Q: An aspartate on one strand of the target is hydrogen-bonded to the CDR2 loop of a nanobody binder. The target is a DUF695 domain-containing protein from Kingella.

Target: MRQKYPFFYLSTQTRDIRISVEPDRSPLDYFALEDIVARLYENGEDFVVLGYIPSAKYAQNHHYIQTTLEDDGNPQSRYLLETRIWEQNGDFKHYRTFAEFRPLMAEFKRFAELKTPTDLTQWEDVTAEFAD

Starting binder: DVQLQESGGGSVQAGGSLTLSCTASGLVSRILIMGWYRQAPGKERELIATIIGRTIPVYKDSVQGRFIITRDNTGDNTKSTVTLQMNRLKPEDTAVYYCNTESPRRHGETWGQGTRVTVSS

A model of the two together, with the target as the first chain:
Amino acid sequence: MRQKYPFFYLSTQTRDIRISVEPDRSPLDYFALEDIVARLYENGEDFVVLGYIPSAKYAQNHHYIQTTLEDDGNPQSRYLLETRIWEQNGDFKHYRTFAEFRPLMAEFKRFAELKTPTDLTQWEDVTAEFAD
Amino acid sequence: DVQLQESGGGSVQAGGSLTLSCTASGLVSRILIMGWYRQAPGKERELIATIIGRTIPVYKDSVQGRFIITRDNTGDNTKSTVTLQMNRLKPEDTAVYYCNTESPRRHGETWGQGTRVTVSS
């Protein structure tokens, strides 16, 4: 079957879901996503990645947003929220922040709407942690 | 570190099939993306197939429908194997095939040493 672009994907510890872009629908079931995120480490999932693939050319080099708990043994800890943004020159930047549940879910919604993160200048640029 | 080992190359007549394997070892638990590139003599290396997470494939148009990429996470978190099933091979598929992964390093810096595929008319 011929692949259609663009698409979103959702990847967790146990699931990978390809999500078609439709003109009149949100790509995400936010209710289901919130349930997964609210119960990280209690539900057999320890991370969530949402990525956007505009074409086959960008399969290795694409934007994504991801979350896990700041402390993987404490479900009451803040969420660690990260995004990877590819620049036109073929390099990326990787940003990190900490968030409470509602602001975190809002950022996932913004990503699904192809919007930049709220006030990205307040996020820590952690690109160097991903360099050789 | 992550290390990659490709295997499964060889020679086949046009119309035949080959299966390539790539085993990632080391810090494999956070690998999001694994893929295959190929390089024919005198040409640039090109991305032909990617698997995102464990189950989401992405293919270059020239191999779509003929090649199948899959990923198998065996046992513990120390190894992950990606397989490229190549069907209905053509002479233009002749190349050295390289496995690649995006690890915590920039631009998917981890590469295997390559495995040669030759498709004769």

How are mutations judged?

A: Both the structures and the changes in binding are computed, not measured. Numbering is sequential along each chain, with no antibody scheme.

Q: Round one combines I52V, R54G and R106H. Binder I52 rests against target Y9 and I53, R54 hydrogen-bonds to target Q13 and D16, and R106 grazes target F130. What is the verdict?

A: Very unfavourable; predicted binding falls sharply. No reliable pose emerges, so contacts cannot explain it, though glycine may loosen CDR2.

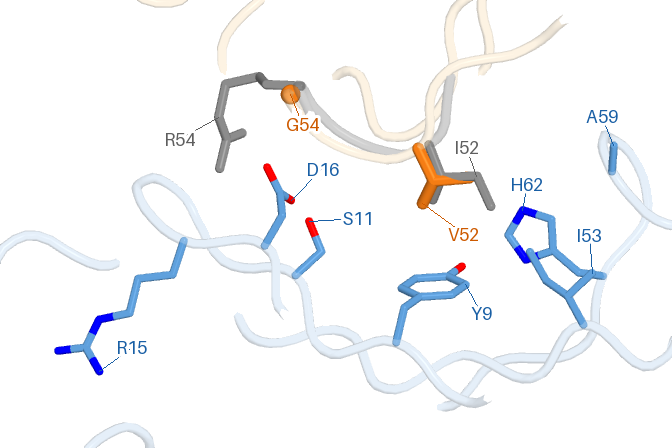
I52V and R54G near target Y9, D16 and I53, with old side chains gray, new ones orange and target residues blue. The close-ups each come from a single predicted structure, whose polar contacts are dashed; only those that persist from model to model count as bonds in the text.

Q: Back on the starting binder, P57 bonds through its backbone to target Q3, and E102 forms a salt bridge with target R84. Do P57A, E102Y and R106K help or hurt?

A: Neither, in the prediction, so the start remains the running best. A57 loses its bond and K106 has no lasting contact, but Y102 hydrogen-bonds to target Y64 and lies against R84. Gains may offset losses.

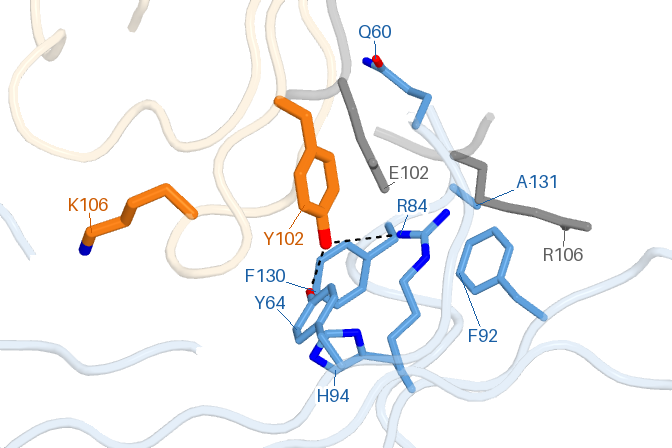
E102Y and R106K near target Y64, R84 and F130.

Q: Binder T55 holds target D16 through backbone and side chain, while R105 brushes target F130. Do I52V, T55I and R105S make the binder stickier?

A: No, it is predicted to be far less sticky. V52 loses target I53, I55 touches D16 without hydrogen bonds, and S105 still brushes F130. Losing threonine's hydroxyl beside a carboxylate is a plausible cost, though not isolated here.

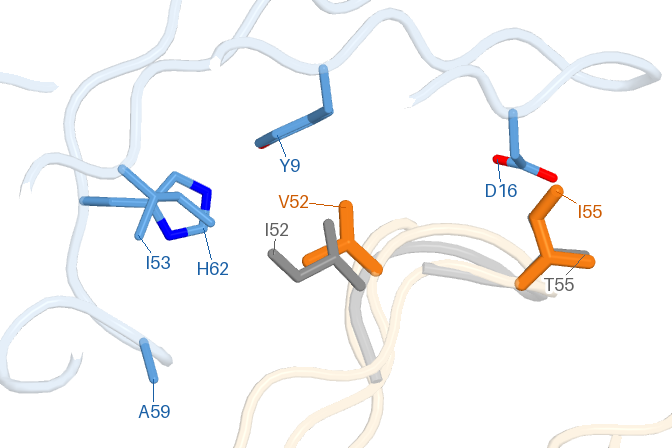
I52V and T55I near target Y9, D16 and I53.

Q: In CDR1, I31 has no lasting contact and L32 grazes target Y9. Are I31F and L32F bad news?

A: No, the prediction is good news, and this becomes the running best. The pose shifts, and F31 settles against target Y9, S11, F47 and V49, while F32 makes no stable contact. A ring probably suits that largely hydrophobic patch, although either mutation could contribute.

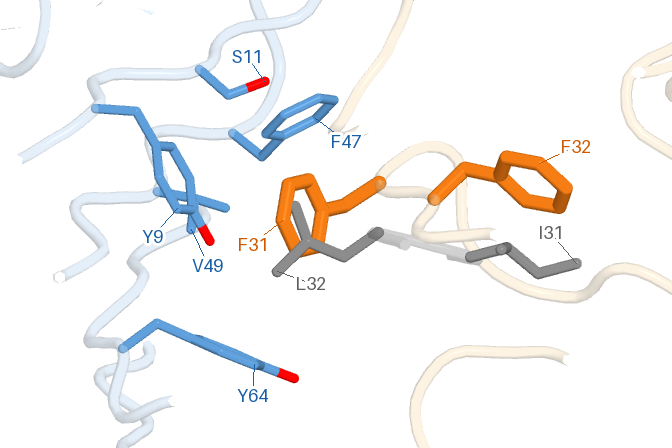
I31F and L32F near target Y9, F47 and V49, with the old binder laid onto the new pose.

Q: How does T55H, replacing the threonine bonded to target D16, alter recognition?

A: Predicted recognition worsens. H55 keeps a hydrogen bond to D16 but loses the backbone one, and in the shifted pose binder F31 leaves target Y9, F47 and V49. The bulkier ring may push the loop out of position.

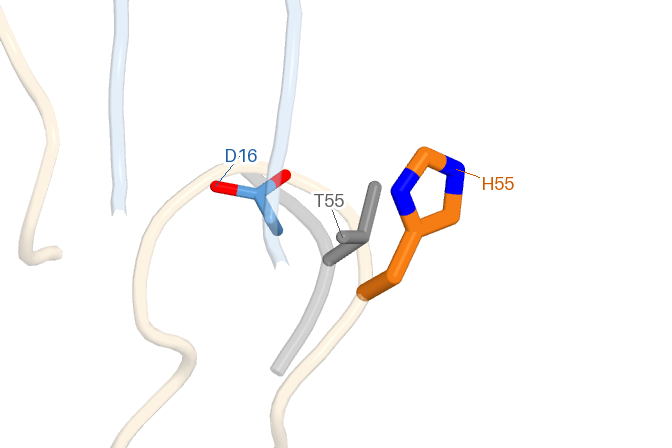
T55H beside target D16.

Q: What is the verdict on P57D alone, at the CDR2 proline whose backbone bonds to target Q3?

A: Favourable; computed binding goes up, and the mutation joins the running best. D57 makes a salt bridge and a backbone hydrogen bond with target R18. Pairing opposite charges likely outweighs lost CDR1 contacts with target D46 and F47.

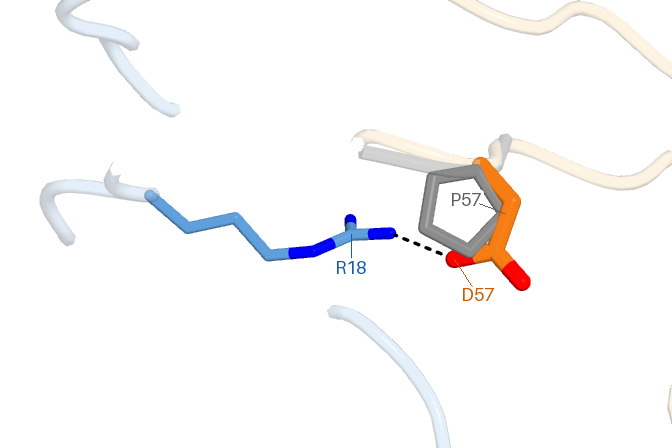
P57D beside target R18.

Q: Binder R30 leans on target F47, and R54 bonds to target Q13 and D16. Do R30M and R54Y help or hurt?

A: They hurt predicted binding badly. M30 finds no steady partner, Y54 keeps only the backbone bond to D16, and the pose shifts, taking binder F31 off target V49 and Y64. Either mutation could be responsible.

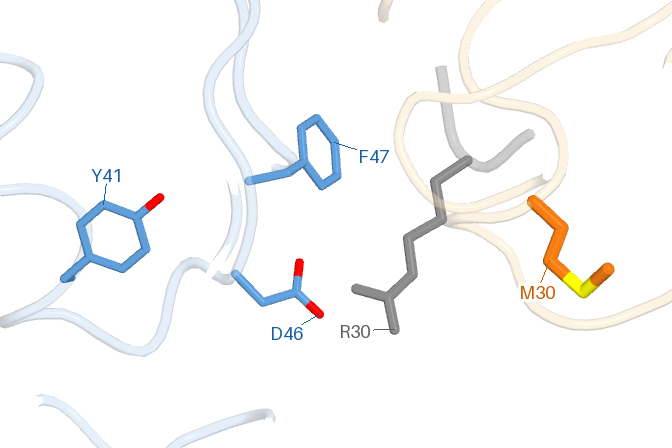
R30M near target Y41, D46 and F47.

Q: With R30 back against target F47, binder R105 touches target A131 and G108 has no regular partner. Do R30G, R105M and G108S make the binder stickier?

A: Yes, stickier as modelled, and all three enter the running best. M105 lies against target F47 and Q66, while G30 and S108 make only glancing contact. Binder F31 regains F47, and the I33 backbone bonds to target Q60. Methionine plausibly suits the aromatic surface, but the credit belongs to the set.

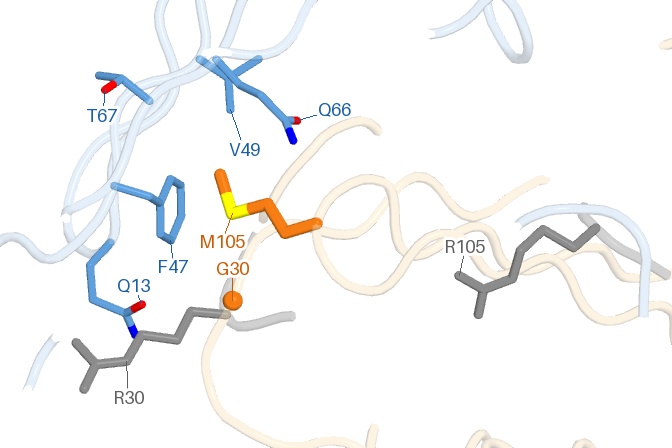
R105M and R30G near target Q13, F47 and Q66, with the old binder laid onto the new pose.

Q: Binder F31 covers the hydrophobic patch, N100 hydrogen-bonds to target Q60, and E102 pairs with target R84. Are F31G, N100P and E102R bad news?

A: Yes, very bad news for predicted binding. G31 leaves the patch, P100 only skims Q60, and R102 bonds to target N61 but brings positive charge close to R84. Lost packing and repulsion probably add up.

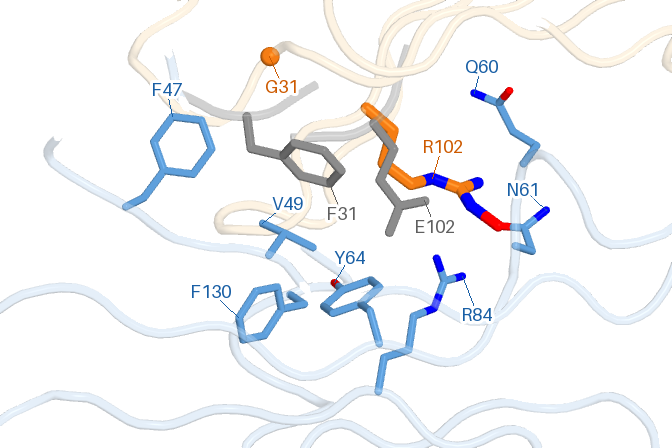
E102R and F31G near target F47, V49 and R84.

Q: Binder I33 lies against target Q60 and bonds to it through the backbone. How does I33T alter recognition?

A: Modelled recognition worsens. T33 has no lasting contact, and binder T50 stops packing against target A59 and Q60. The smaller, more polar side chain seems unable to support this cluster.

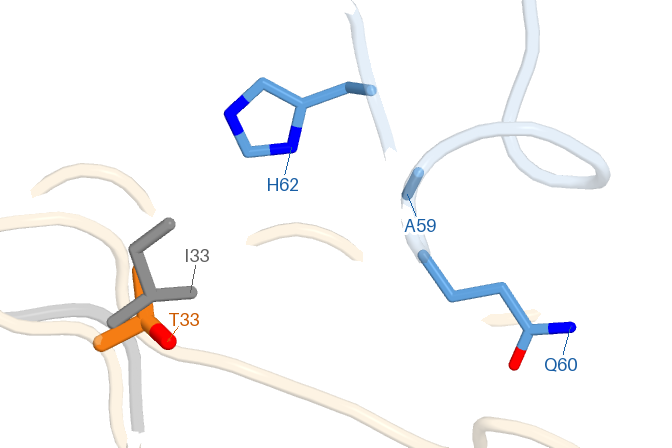
I33T near target A59, Q60 and H62.

Q: Binder S29 grazes target Q13 and D46, E102 pairs with target R84, and M105 covers target F47 and Q66. What is the verdict on S29Y, E102Y and M105R?

A: Unfavourable; expected binding goes down. Y29 bonds to target D46 and Y102 to target Y64, but the salt bridge goes and R105 makes only light contact. Since E102Y also appears in a neutral round, lost methionine packing is a reasonable but unproven suspect.

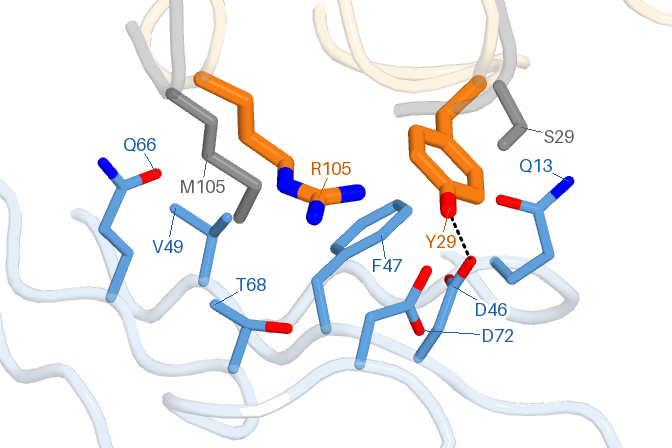
M105R and S29Y near target D46, F47 and Q66.

Q: Binder M34 skims target Q60, while D57 and E102 pair with target R18 and R84. Do M34V, D57Y and E102R help or hurt?

A: They hurt greatly in the prediction. V34 still skims Q60 and Y57 makes backbone bonds to target Q3 and R18, but both salt bridges vanish, R102 sits near R84, and binder T55 loses its bonds to target D16. Poorer charge matching is a likely cause.

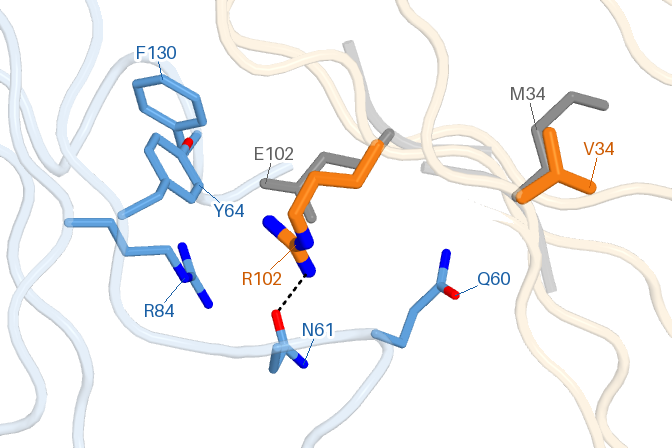
E102R and M34V near target Q60, N61 and R84.

Q: Binder I56 nestles against target F7, Y9 and D16, and Y59 brushes target Y5 and A56. Do I56V and Y59L make the binder stickier?

A: No, far less sticky as computed. Without a trustworthy pose, there are no contacts to explain it. Valine may underfill the space beside the target's rings, or Y59 may support the binder's own shape.

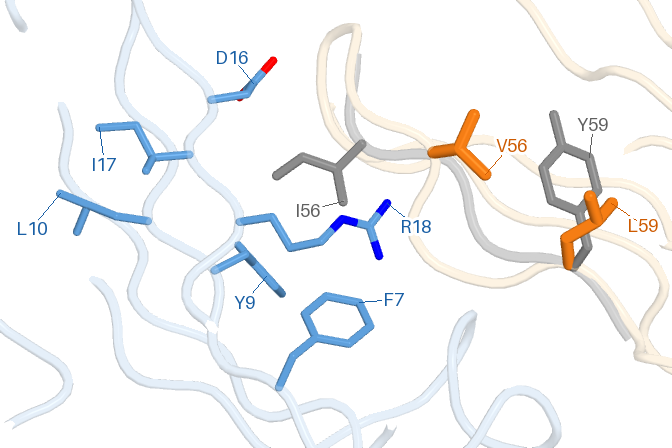
I56V and Y59L near target F7, Y9 and D16, with the variant laid onto the earlier design's pose.

Q: Are S29L, I33F and I52L bad news? Binder S29 grazes target Q13 and D46, I33 holds target Q60, and I52 meets target Y9 and I53.

A: Yes, predicted binding weakens. L29 hardly engages, and although F33 and L52 both reach target H62, the backbone bond to Q60 goes, as does binder Y37's packing there. The new shapes may crowd this region.

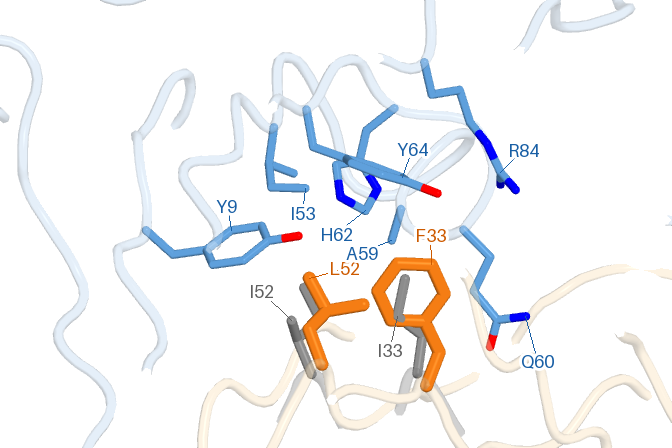
I52L and I33F near target Y9, I53, Q60 and H62.

Q: How does T55R, at the threonine bonded to target D16, alter recognition?

A: Predicted recognition worsens severely, and no dependable pose remains to show why. Arginine offers the opposite charge to D16, so the result suggests that compact hydrogen-bonding geometry matters more here than charge.

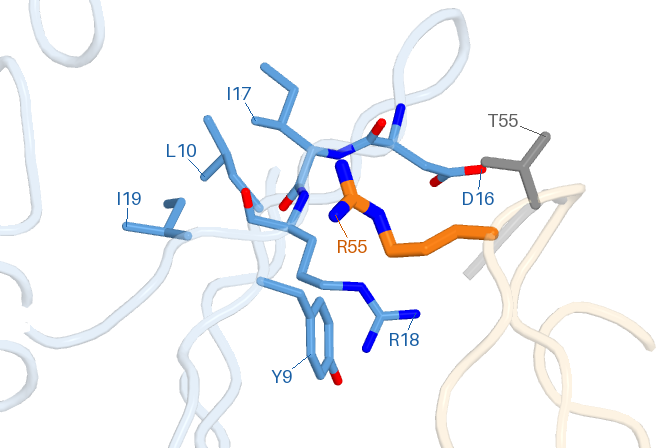
T55R near target D16 and R18, with the variant laid onto the earlier design's pose.

Q: Which design is best overall?

A: The one carrying R30G, I31F, L32F, P57D, R105M and G108S. It is predicted to bind far better than the start, with a confidently modelled interface.

Final binder: DVQLQESGGGSVQAGGSLTLSCTASGLVSGFFIMGWYRQAPGKERELIATIIGRTIDVYKDSVQGRFIITRDNTGDNTKSTVTLQMNRLKPEDTAVYYCNTESPMRHSETWGQGTRVTVSS

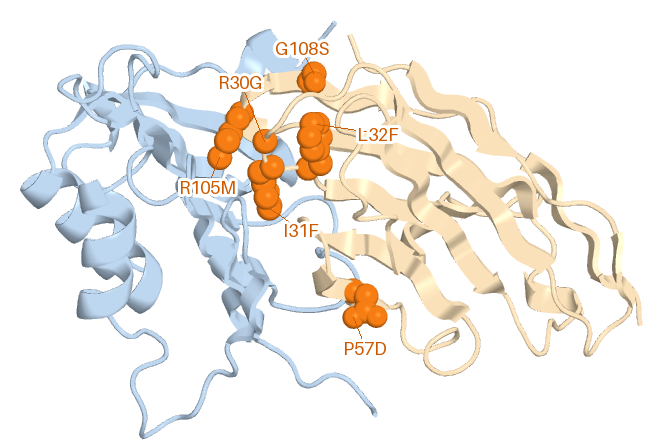
The final complex, with the target pale blue, the binder pale orange and side chains that differ from the start as orange spheres.

Q: What does this target want from a binder?

A: The predictions favour a closely fitted CDR2: a small hydroxyl side chain at 55 for target D16, and isoleucines at 52 and 56 around target Y9. They favour acidic residues at 57, facing target R18, and at 102, facing target R84, though tyrosine may be tolerable at 102. Isoleucine at 33 suits target Q60. An aromatic ring at 31 and methionine at 105 appear to suit the patch around target F47, though that evidence comes from combined mutations.

They disfavour bulky residues at 55 and threonine at 33. Less certainly, they argue against arginine at 102, replacing R54, and trimming the hydrophobic side chains at 31, 52 and 56.